# An antibody Fv against a bacterial PadR-family protein

The target is a bacterial protein containing the N-terminal domain of the PadR transcription regulators. Its site spans two strands, the neighbouring loops and parts of two helices.

Target sequence: MDYKQEPLTPAVFYILLALSIKERHGYDIMKQVEADSHGQVKMGPGTLYGSIKRMLDVGLIVEVDNIKDSRRKFYSLTKKGQKYLSAEIKRYSEVVNLAKNRKLLGVGNLDFGV

Starting Fv: VH: QVQLQESGPGLVKPSETLSLTCTVSGFSIKSDDWHWVRQAPGKGLEWLGVIDGSGRPDYNTPFTSRLTISVDTSKNQFSLKLSSVTAADTAVYYCARGDHIRGLHWGQGTLVTVSS VL: EIVLTQSPDFQSVTPKEKVTITCRASQSVSERLHWYQQKPDQSPKLLIKHADDLESGIPSRFSGSGSGTDFTLTINSLEAEDAATYYCQQNIQFPYTFGQGTKLEIK

Co-folded model of the target and the binder:
Amino acid sequence: MDYKQEPLTPAVFYILLALSIKERHGYDIMKQVEADSHGQVKMGPGTLYGSIKRMLDVGLIVEVDNIKDSRRKFYSLTKKGQKYLSAEIKRYSEVVNLAKNRKLLGVGNLDFGV
Amino acid sequence: QVQLQESGPGLVKPSETLSLTCTVSGFSIKSDDWHWVRQAPGKGLEWLGVIDGSGRPDYNTPFTSRLTISVDTSKNQFSLKLSSVTAADTAVYYCARGDHIRGLHWGQGTLVTVSS
Amino acid sequence: EIVLTQSPDFQSVTPKEKVTITCRASQSVSERLHWYQQKPDQSPKLLIKHADDLESGIPSRFSGSGSGTDFTLTINSLEAEDAATYYCQQNIQFPYTFGQGTKLEIK
Repeated sequence: MDYKQEPLTPAVFYILLALSIKERHGYDIMKQVEADSHGQVKMGPGTLYGSIKRMLDVGLIVEVDNIKDSRRKFYSLTKKGQKYLSAEIKRYSEVVNLAKNRKLLGVGNLDFGV
Repeated sequence: QVQLQESGPGLVKPSETLSLTCTVSGFSIKSDDWHWVRQAPGKGLEWLGVIDGSGRPDYNTPFTSRLTISVDTSKNQFSLKLSSVTAADTAVYYCARGDHIRGLHWGQGTLVTVSS
Repeated sequence: EIVLTQSPDFQSVTPKEKVTITCRASQSVSERLHWYQQKPDQSPKLLIKHADDLESGIPSRFSGSGSGTDFTLTINSLEAEDAATYYCQQNIQFPYTFGQGTKLEIK
């Protein structure tokens, strides 16, 4: 039986993306997700920490100590999390390639008046 | 290239304070974490503590009462003071640059001998 | 605190042979495990970061593997200059800790 990664939810994807560049505590993750999604993915603390708990349980992220705030938990991307993030980015890239092959992208291939 | 250089007295008397400075060149001290690690002659590596560019330290438990790590951003330096030293504190002292995701990049080390 | 136990403490090896050094953590460190080489009278040098990421400038005969509690450093074809003491180190939790070291000697 072949087992493959399912598409990530937007929340999980943007959390992984936020952690791809550095360790973050939960409030910082929430701010980065909102910034990276241009406000289209918003999550309150309850939704954020619910997603974090599931991602910890699955092994996509891990808690780490960080000198900046010993009282807050910081989270870091695991190699499994990096693999999941990369697979999702590849999935998006394939969708973009599909759109390109159907002449739905690009100034040189599609006039903006189309 | 980031370069780290330890400096300070090579000989310290028992009960006095060991004081070392690490000079960082090629990289801003504000941007990373800075560590002190020591190695007694013929022994393994012992992590002493860390400080970030804003001056927030964390110390290994046995040293919390004797160790002070500080940063001077104007000189791009960080320092170590270890009070009430004994012969057991004789070691090579290394400063190191840390990466939260990656490992340590080490200075050359300086031997400090605690002896009368 | 997280204790890292290396094995073996010492190994005398023949050039060109494969060498395996292990590091066992007392609790999971995920992939936050790094390997250092220390030659006599020198400072430690980073070999492998984040369990299996070869540091730039390190020969490809060095490799790392593992996750969680069990980690391995492998030298695939030992060279004379690889005679050194090797240390593992975790940076997931304060205090950061090192293994006790593994000394490799050339026969």

Numbering runs sequentially along each chain. Binder residues carry VH or VL, and the others belong to the target. The template is the best design so far. All structures and outcomes here are computed predictions, unverified by measurement.

## The light-chain loops and CDR-H2

We begin with phenylalanine in place of VL Ser30 and glutamine in place of VL Glu31, both in CDR-L1. The starting Fv cannot be placed reliably on the target, so their original contacts are unknown. The predicted verdict is a loss. The mutant's placement is also uncertain, leaving no contacts to explain why.

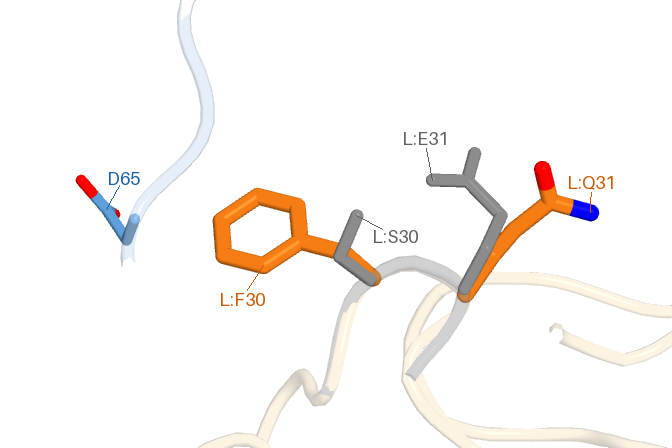
Phenylalanine at VL 30 and glutamine at VL 31 (orange), with the old side chains (gray) laid onto the new pose and target Asp65 in blue. Only one of the repeated predictions is pictured each time, with dashes for its possible hydrogen bonds; some don't hold up in repeat predictions, and the text doesn't count them.

The next mutant puts arginine in place of VH Pro57 in CDR-H2, leucine in place of VL Glu31, and glutamine in place of VL Ile92 in CDR-L3. Under these substitutions, predicted binding is worse. There is still no trustworthy pose, and the three effects cannot be separated.

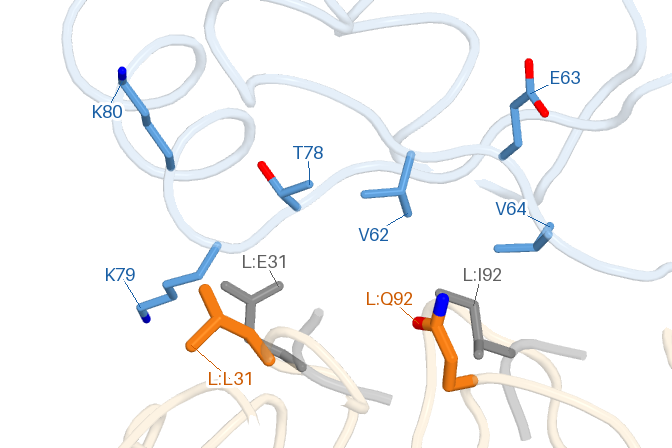
Glutamine at VL 92 and leucine at VL 31, with target Val62 to Val64 and Thr78 to Lys80.

Now take arginine in place of VL Gln93, a CDR-L3 residue whose contacts are likewise unknown. Honestly, this prediction looks like an improvement, and the mutant becomes the template. The Fv takes a definite pose, with VL Arg93 hydrogen-bonded to the backbone of Glu63. Arginine's reach probably helps it find that strand.

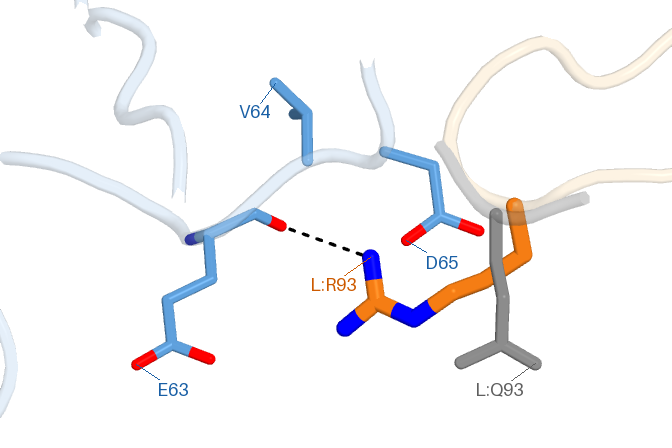
Arginine in place of VL Gln93, with target Glu63, Val64 and Asp65.

In this pose VL Glu31 rests against Lys79 and hydrogen-bonds to its backbone. It is glutamine in place of VL Glu31 that we consider here, and modelled binding worsens. Both contacts survive, so the likely cost is the missing negative charge beside the lysine.

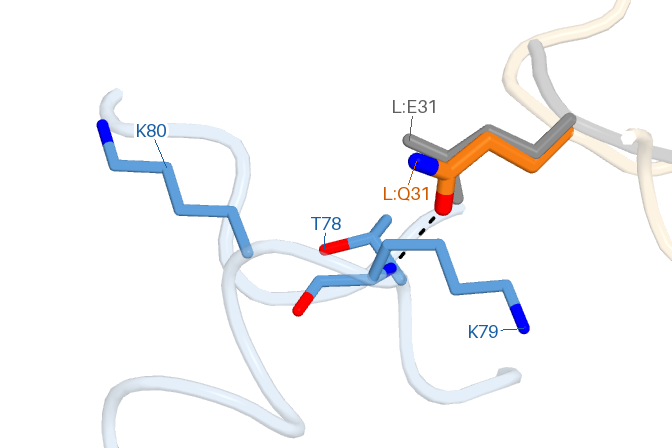
Glutamine in place of VL Glu31, with target Thr78, Lys79 and Lys80.

## Around the target's Glu23 and Ile67 loops

VH His100 in CDR-H3 lies against Glu23 and hydrogen-bonds to it. VL Ser30 grazes Val62 and Thr78, while VL His50 in CDR-L2 brushes Lys79. For leucine in place of VH His100, arginine in place of VL Ser30 and asparagine in place of VL His50, the computed verdict is a large loss. No reliable pose remains. Leucine's side chain cannot hydrogen-bond to Glu23, which may contribute, but its effect is not isolated.

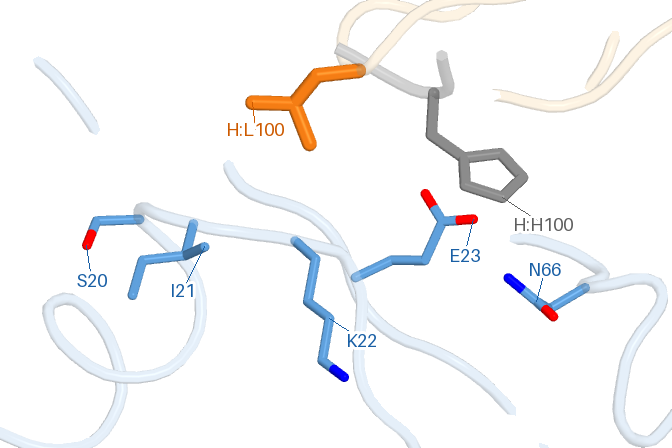
Leucine in place of VH His100, with target Ser20 to Glu23 and Asn66.

VH Asp33 in CDR-H1 forms a salt bridge with Lys68. VL Phe94 lies across Asp65, Asn66 and Ile67, its backbone hydrogen-bonded to Asp65. With alanine in place of VH Asp33 and tyrosine in place of VL Phe94, predicted binding is far worse. The pose becomes uncertain, perhaps through the lost charge, a poorly accommodated hydroxyl, or both.

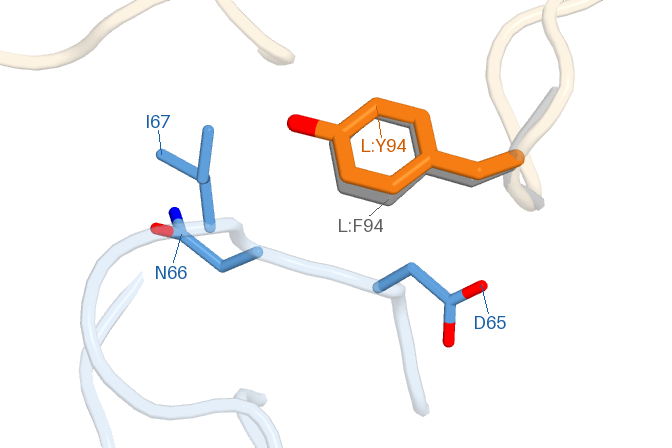
Tyrosine in place of VL Phe94, laid onto the template's pose, with target Asp65 to Ile67.

Next come alanine in place of VH Asp58, which leans on Ile67, and lysine in place of VH Ile101, which leans on Ile21. The pair looks like a step forward in the model and is carried into the template. VH Ala58 only grazes Ile67, VH Lys101 skims Ser20 and Ile21, and the bridge from VH Asp33 to Lys68 disappears. These thinner contacts do not explain the gain.

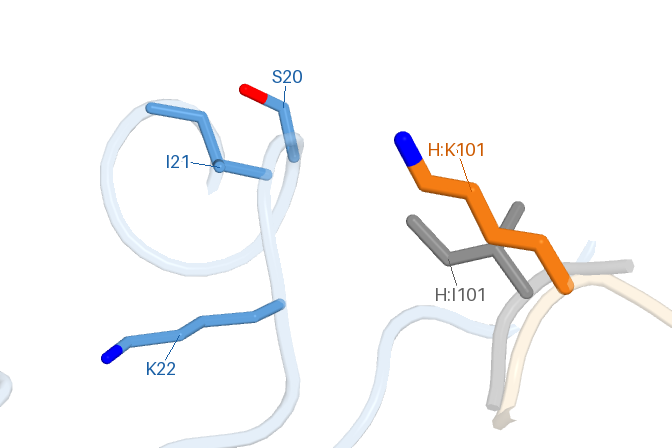
Lysine in place of VH Ile101, with target Ser20, Ile21 and Lys22.

At that lightly touching position we now have arginine in place of VH Lys101, and expected binding holds about level. Arginine rests on Lys22 and hydrogen-bonds to its backbone, but ordering a flexible side chain may offset the benefit. The template keeps lysine.

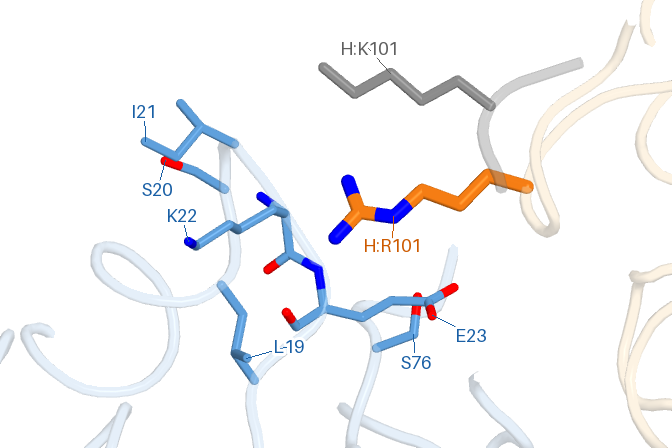
Arginine in place of VH Lys101, with the old binder laid onto the new pose and target Leu19 to Glu23 and Ser76.

## CDR-H3, CDR-L3 and their neighbours

VH His100 now simply lies against Glu23. VL Ile92 contacts Val64 and pairs backbone to backbone with Asp65, while VL Arg93 rests on Glu63 and bonds to its backbone. The mutant has glutamate in place of VH His100, arginine in place of VL Ile92 and leucine in place of VL Arg93. The predicted verdict is a gain, and all three enter the template.

VL Arg92 takes over the bond to the Glu63 backbone, covers Val62 and Val64, and keeps the Asp65 pairing. VL Leu93 only brushes Glu63 and Asp65. VH Glu100 contacts Lys22 and Glu23 and bonds to the latter's backbone, despite the nearby like charge. Arginine plausibly suits this strand because its aliphatic stem can lie on valines while its tip donates hydrogen bonds.

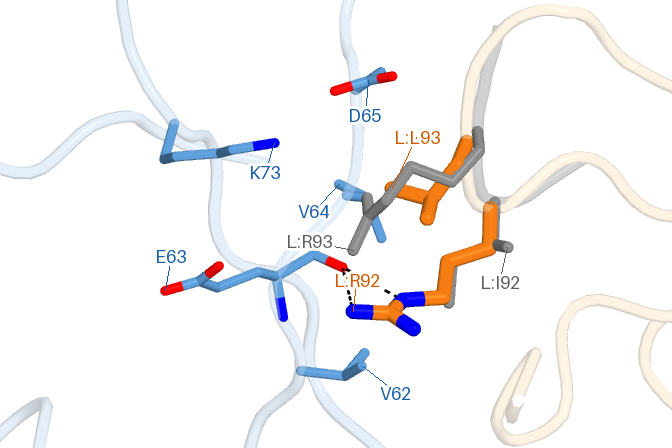
Arginine at VL 92 and leucine at VL 93, with target Val62 to Asp65 and Lys73.

Then come glutamine in place of VH Glu100, beside Lys22 and Glu23, and leucine in place of VL Phe94, across Asp65 to Ile67. Under this pair, modelled binding is worse. The backbone hydrogen bonds persist, but packing against Lys22 and Asn66 is lost. New contacts from VH Asp33 to Ile67 and VH Asp52 to Lys68 apparently do not compensate, nor does removing the like charge.

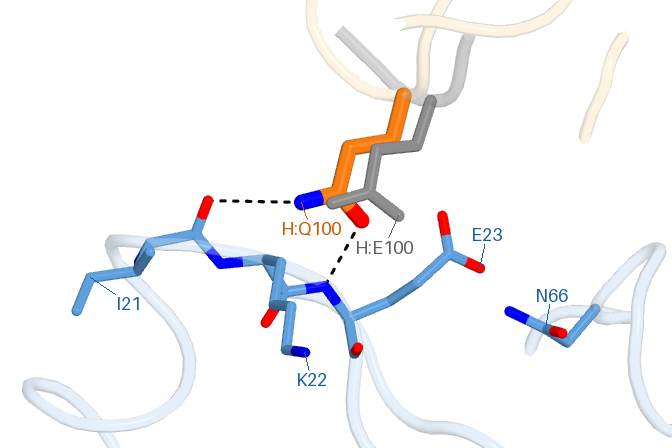
Glutamine in place of VH Glu100, with target Ile21 to Glu23 and Asn66.

Consider valine in place of VH Ile51, which just reaches Ile67, with phenylalanine in place of VL Arg92, which runs along Val62 to Asp65. Frankly, the prediction looks like a long step backward. The Fv has no dependable placement. I suspect the rigid ring, which cannot donate a hydrogen bond, although the valine may share the blame.

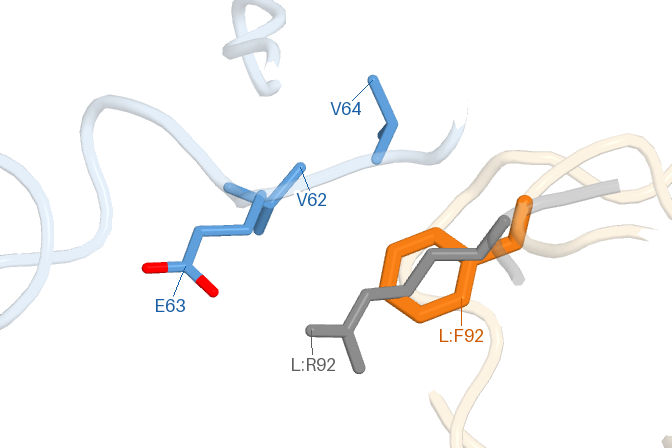
Phenylalanine in place of VL Arg92, with target Val62, Glu63 and Val64.

It is isoleucine in place of the same VL Arg92 that comes next, on its own, and predicted binding worsens. Isoleucine retains Val62 and the Asp65 pairing but loses Val64 and the bond to Glu63. This reversion shows that arginine contributes in its own right, probably through its reach and polar tip.

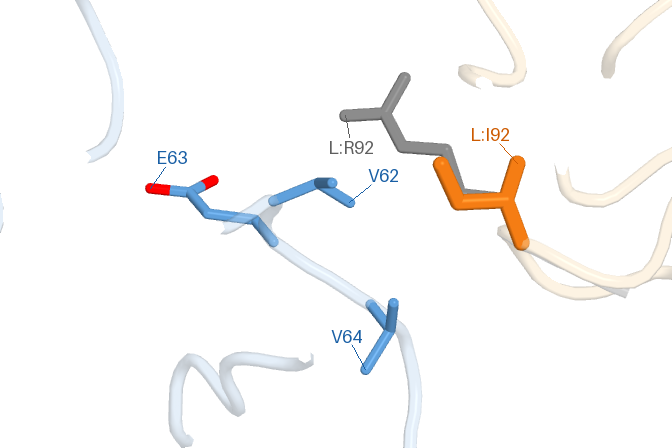
Isoleucine in place of VL Arg92, with target Val62, Glu63 and Val64.

## CDR-H2 and the surroundings of Asp65 to Lys68

VH Val50 sits against Ile67, and VH Lys101 only grazes Ile21. For aspartate in place of VH Val50 with tryptophan in place of VH Lys101, the computed verdict is a heavy loss. No convincing pose emerges. A carboxylate against isoleucine should be costly to desolvate, and the indole may crowd CDR-H3, but neither is tested alone.

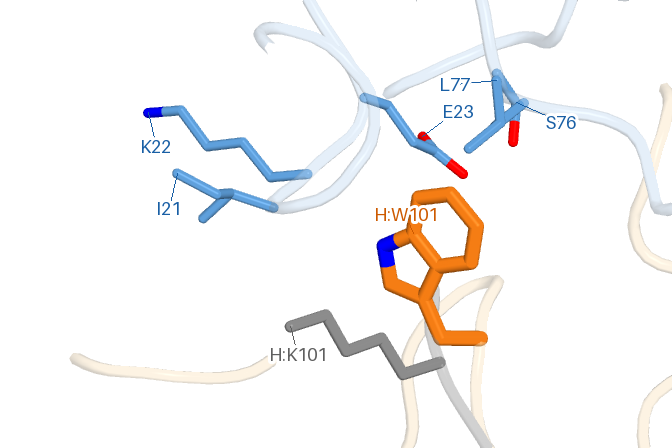
Tryptophan in place of VH Lys101, laid onto the template's pose, with target Ile21 to Glu23, Ser76 and Leu77.

VH Arg56 lies along Lys68 and bonds to its backbone, VL Leu93 brushes Glu63 and Asp65, and VL Phe94 covers Asp65 to Ile67. With aspartate in place of VH Arg56, glutamine in place of VL Leu93 and leucine in place of VL Phe94, expected binding is far worse.

VH Asp56 merely skims Ile67 and Lys68, VL Gln93 grazes Asp65, and VL Leu94 again misses Asn66. VL Arg92 also leaves Val62, although VH Asp52 gains Lys68 and VL Asp52 gains Lys79. The loss probably reflects a looser hold along this whole stretch.

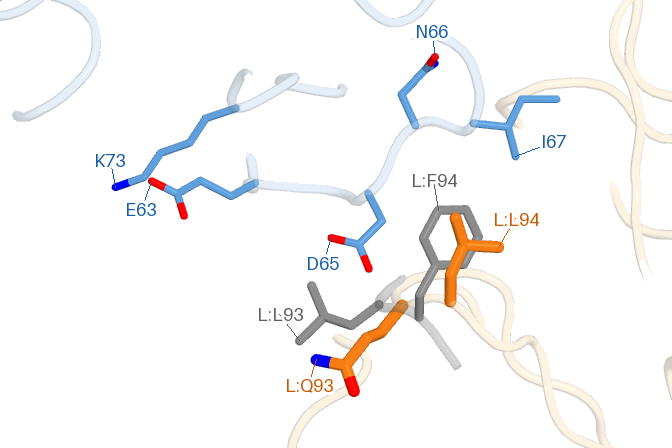
Leucine at VL 94 and glutamine at VL 93, with target Glu63, Asp65 to Ile67 and Lys73.

Isoleucine in place of VL Leu93 changes the branching of a residue in faint contact with Glu63 and Asp65. In the model, this looks like a step backward. Only a light touch on Asp65 remains, which explains little. Branching nearer the backbone may disturb CDR-L3.

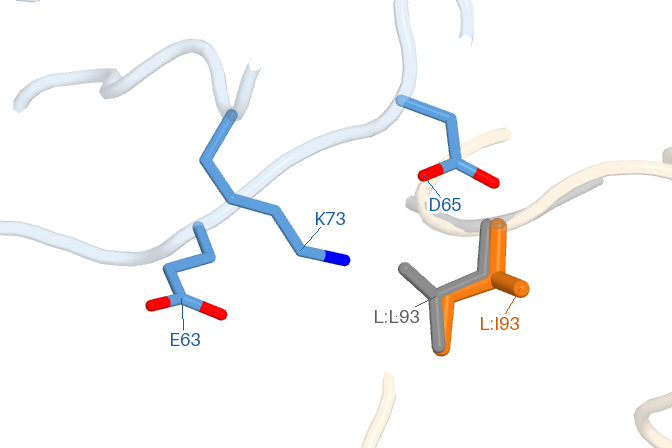
Isoleucine in place of VL Leu93, with target Glu63, Asp65 and Lys73.

## Around the target's Lys79

VL His50 now rests on Lys79, while across the interface VH Pro57 grazes Ile67. Here the substitutions are phenylalanine in place of VL His50 and alanine in place of VH Pro57, and predicted binding improves. Both join the template. VL Phe50 scarcely meets Lys79 and VH Ala57 scarcely meets Ile67, so direct contacts do not account for the gain.

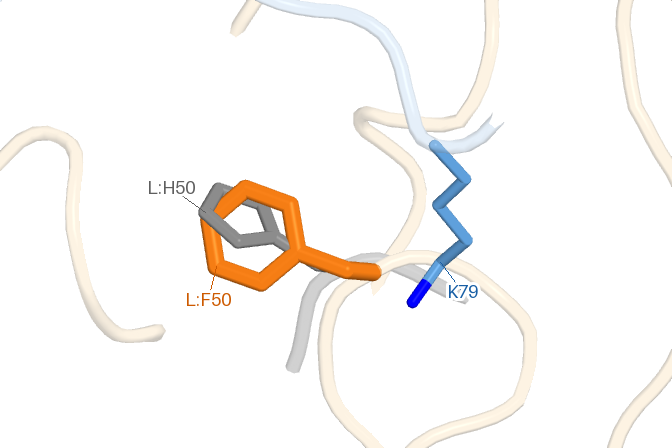
Phenylalanine in place of VL His50, with target Lys79.

VL Glu31 still lies against Lys79 and bonds to its backbone. For arginine in place of VL Glu31, the predicted verdict is a large loss. Arginine keeps the packing but loses the hydrogen bond, and VL Asp53 loses its salt bridge to Lys79, though VH Lys101 gains contact with Ile21. Together with the glutamine mutant, this suggests that charge matters: neutralizing the position hurts, and reversing it hurts more.

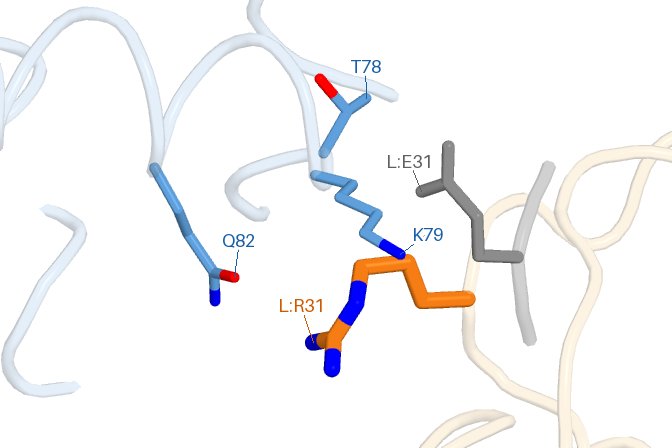
Arginine in place of VL Glu31, with target Thr78, Lys79 and Gln82.

## The whole interface

The best design carries VH Ala57, VH Ala58, VH Glu100, VH Lys101, VL Phe50, VL Arg92 and VL Leu93. It is predicted to bind far better than the start, with moderate confidence in its interface.

Final Fv: VH: QVQLQESGPGLVKPSETLSLTCTVSGFSIKSDDWHWVRQAPGKGLEWLGVIDGSGRAAYNTPFTSRLTISVDTSKNQFSLKLSSVTAADTAVYYCARGDEKRGLHWGQGTLVTVSS VL: EIVLTQSPDFQSVTPKEKVTITCRASQSVSERLHWYQQKPDQSPKLLIKFADDLESGIPSRFSGSGSGTDFTLTINSLEAEDAATYYCQQNRLFPYTFGQGTKLEIK

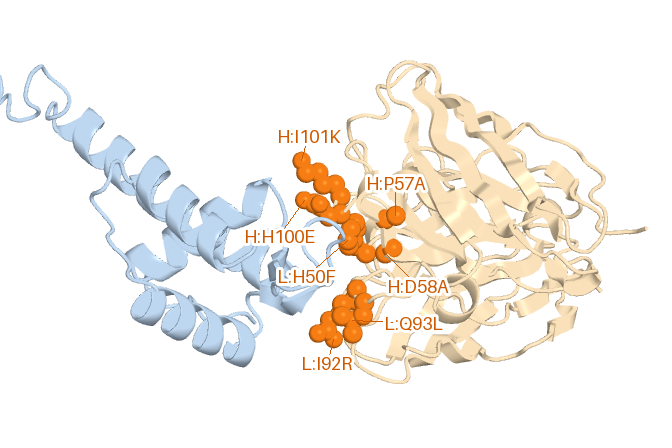
The final complex, with the target pale blue, the binder pale orange and side chains that differ from the start as orange spheres.

The predictions favor a CDR-L3 that follows the target from Val62 to Ile67. Arginine at VL 92 combines packing with a hydrogen bond to the strand's backbone, and leucine is preferred to isoleucine at VL 93. Phenylalanine at VL 94 covers the loop, although its replacements are tested only alongside other substitutions. VH Val50, VH Asp52 and VH Arg56 gather around Ile67, with the arginine also holding the Lys68 backbone.

Around Lys79 the predictions favor acids: VL Glu31 bonds to its backbone, while VL Asp52 and VL Asp53 form salt bridges. VL Arg32 bridges to Glu23, rests on Val64 and bonds to Ser76. Nearby, long polar side chains at VH 100 and VH 101 appear to suit the backbone of Glu23 and Ile21.

The clearest thing to avoid is a neutral or positive residue at VL 31, followed by a hydrophobic replacement for VL Arg92. On the less direct evidence of combined substitutions, the predictions also disfavor acids at VH 50 or VH 56, hydrophobic bulk at VH 100 or VH 101, and giving up VL Phe94.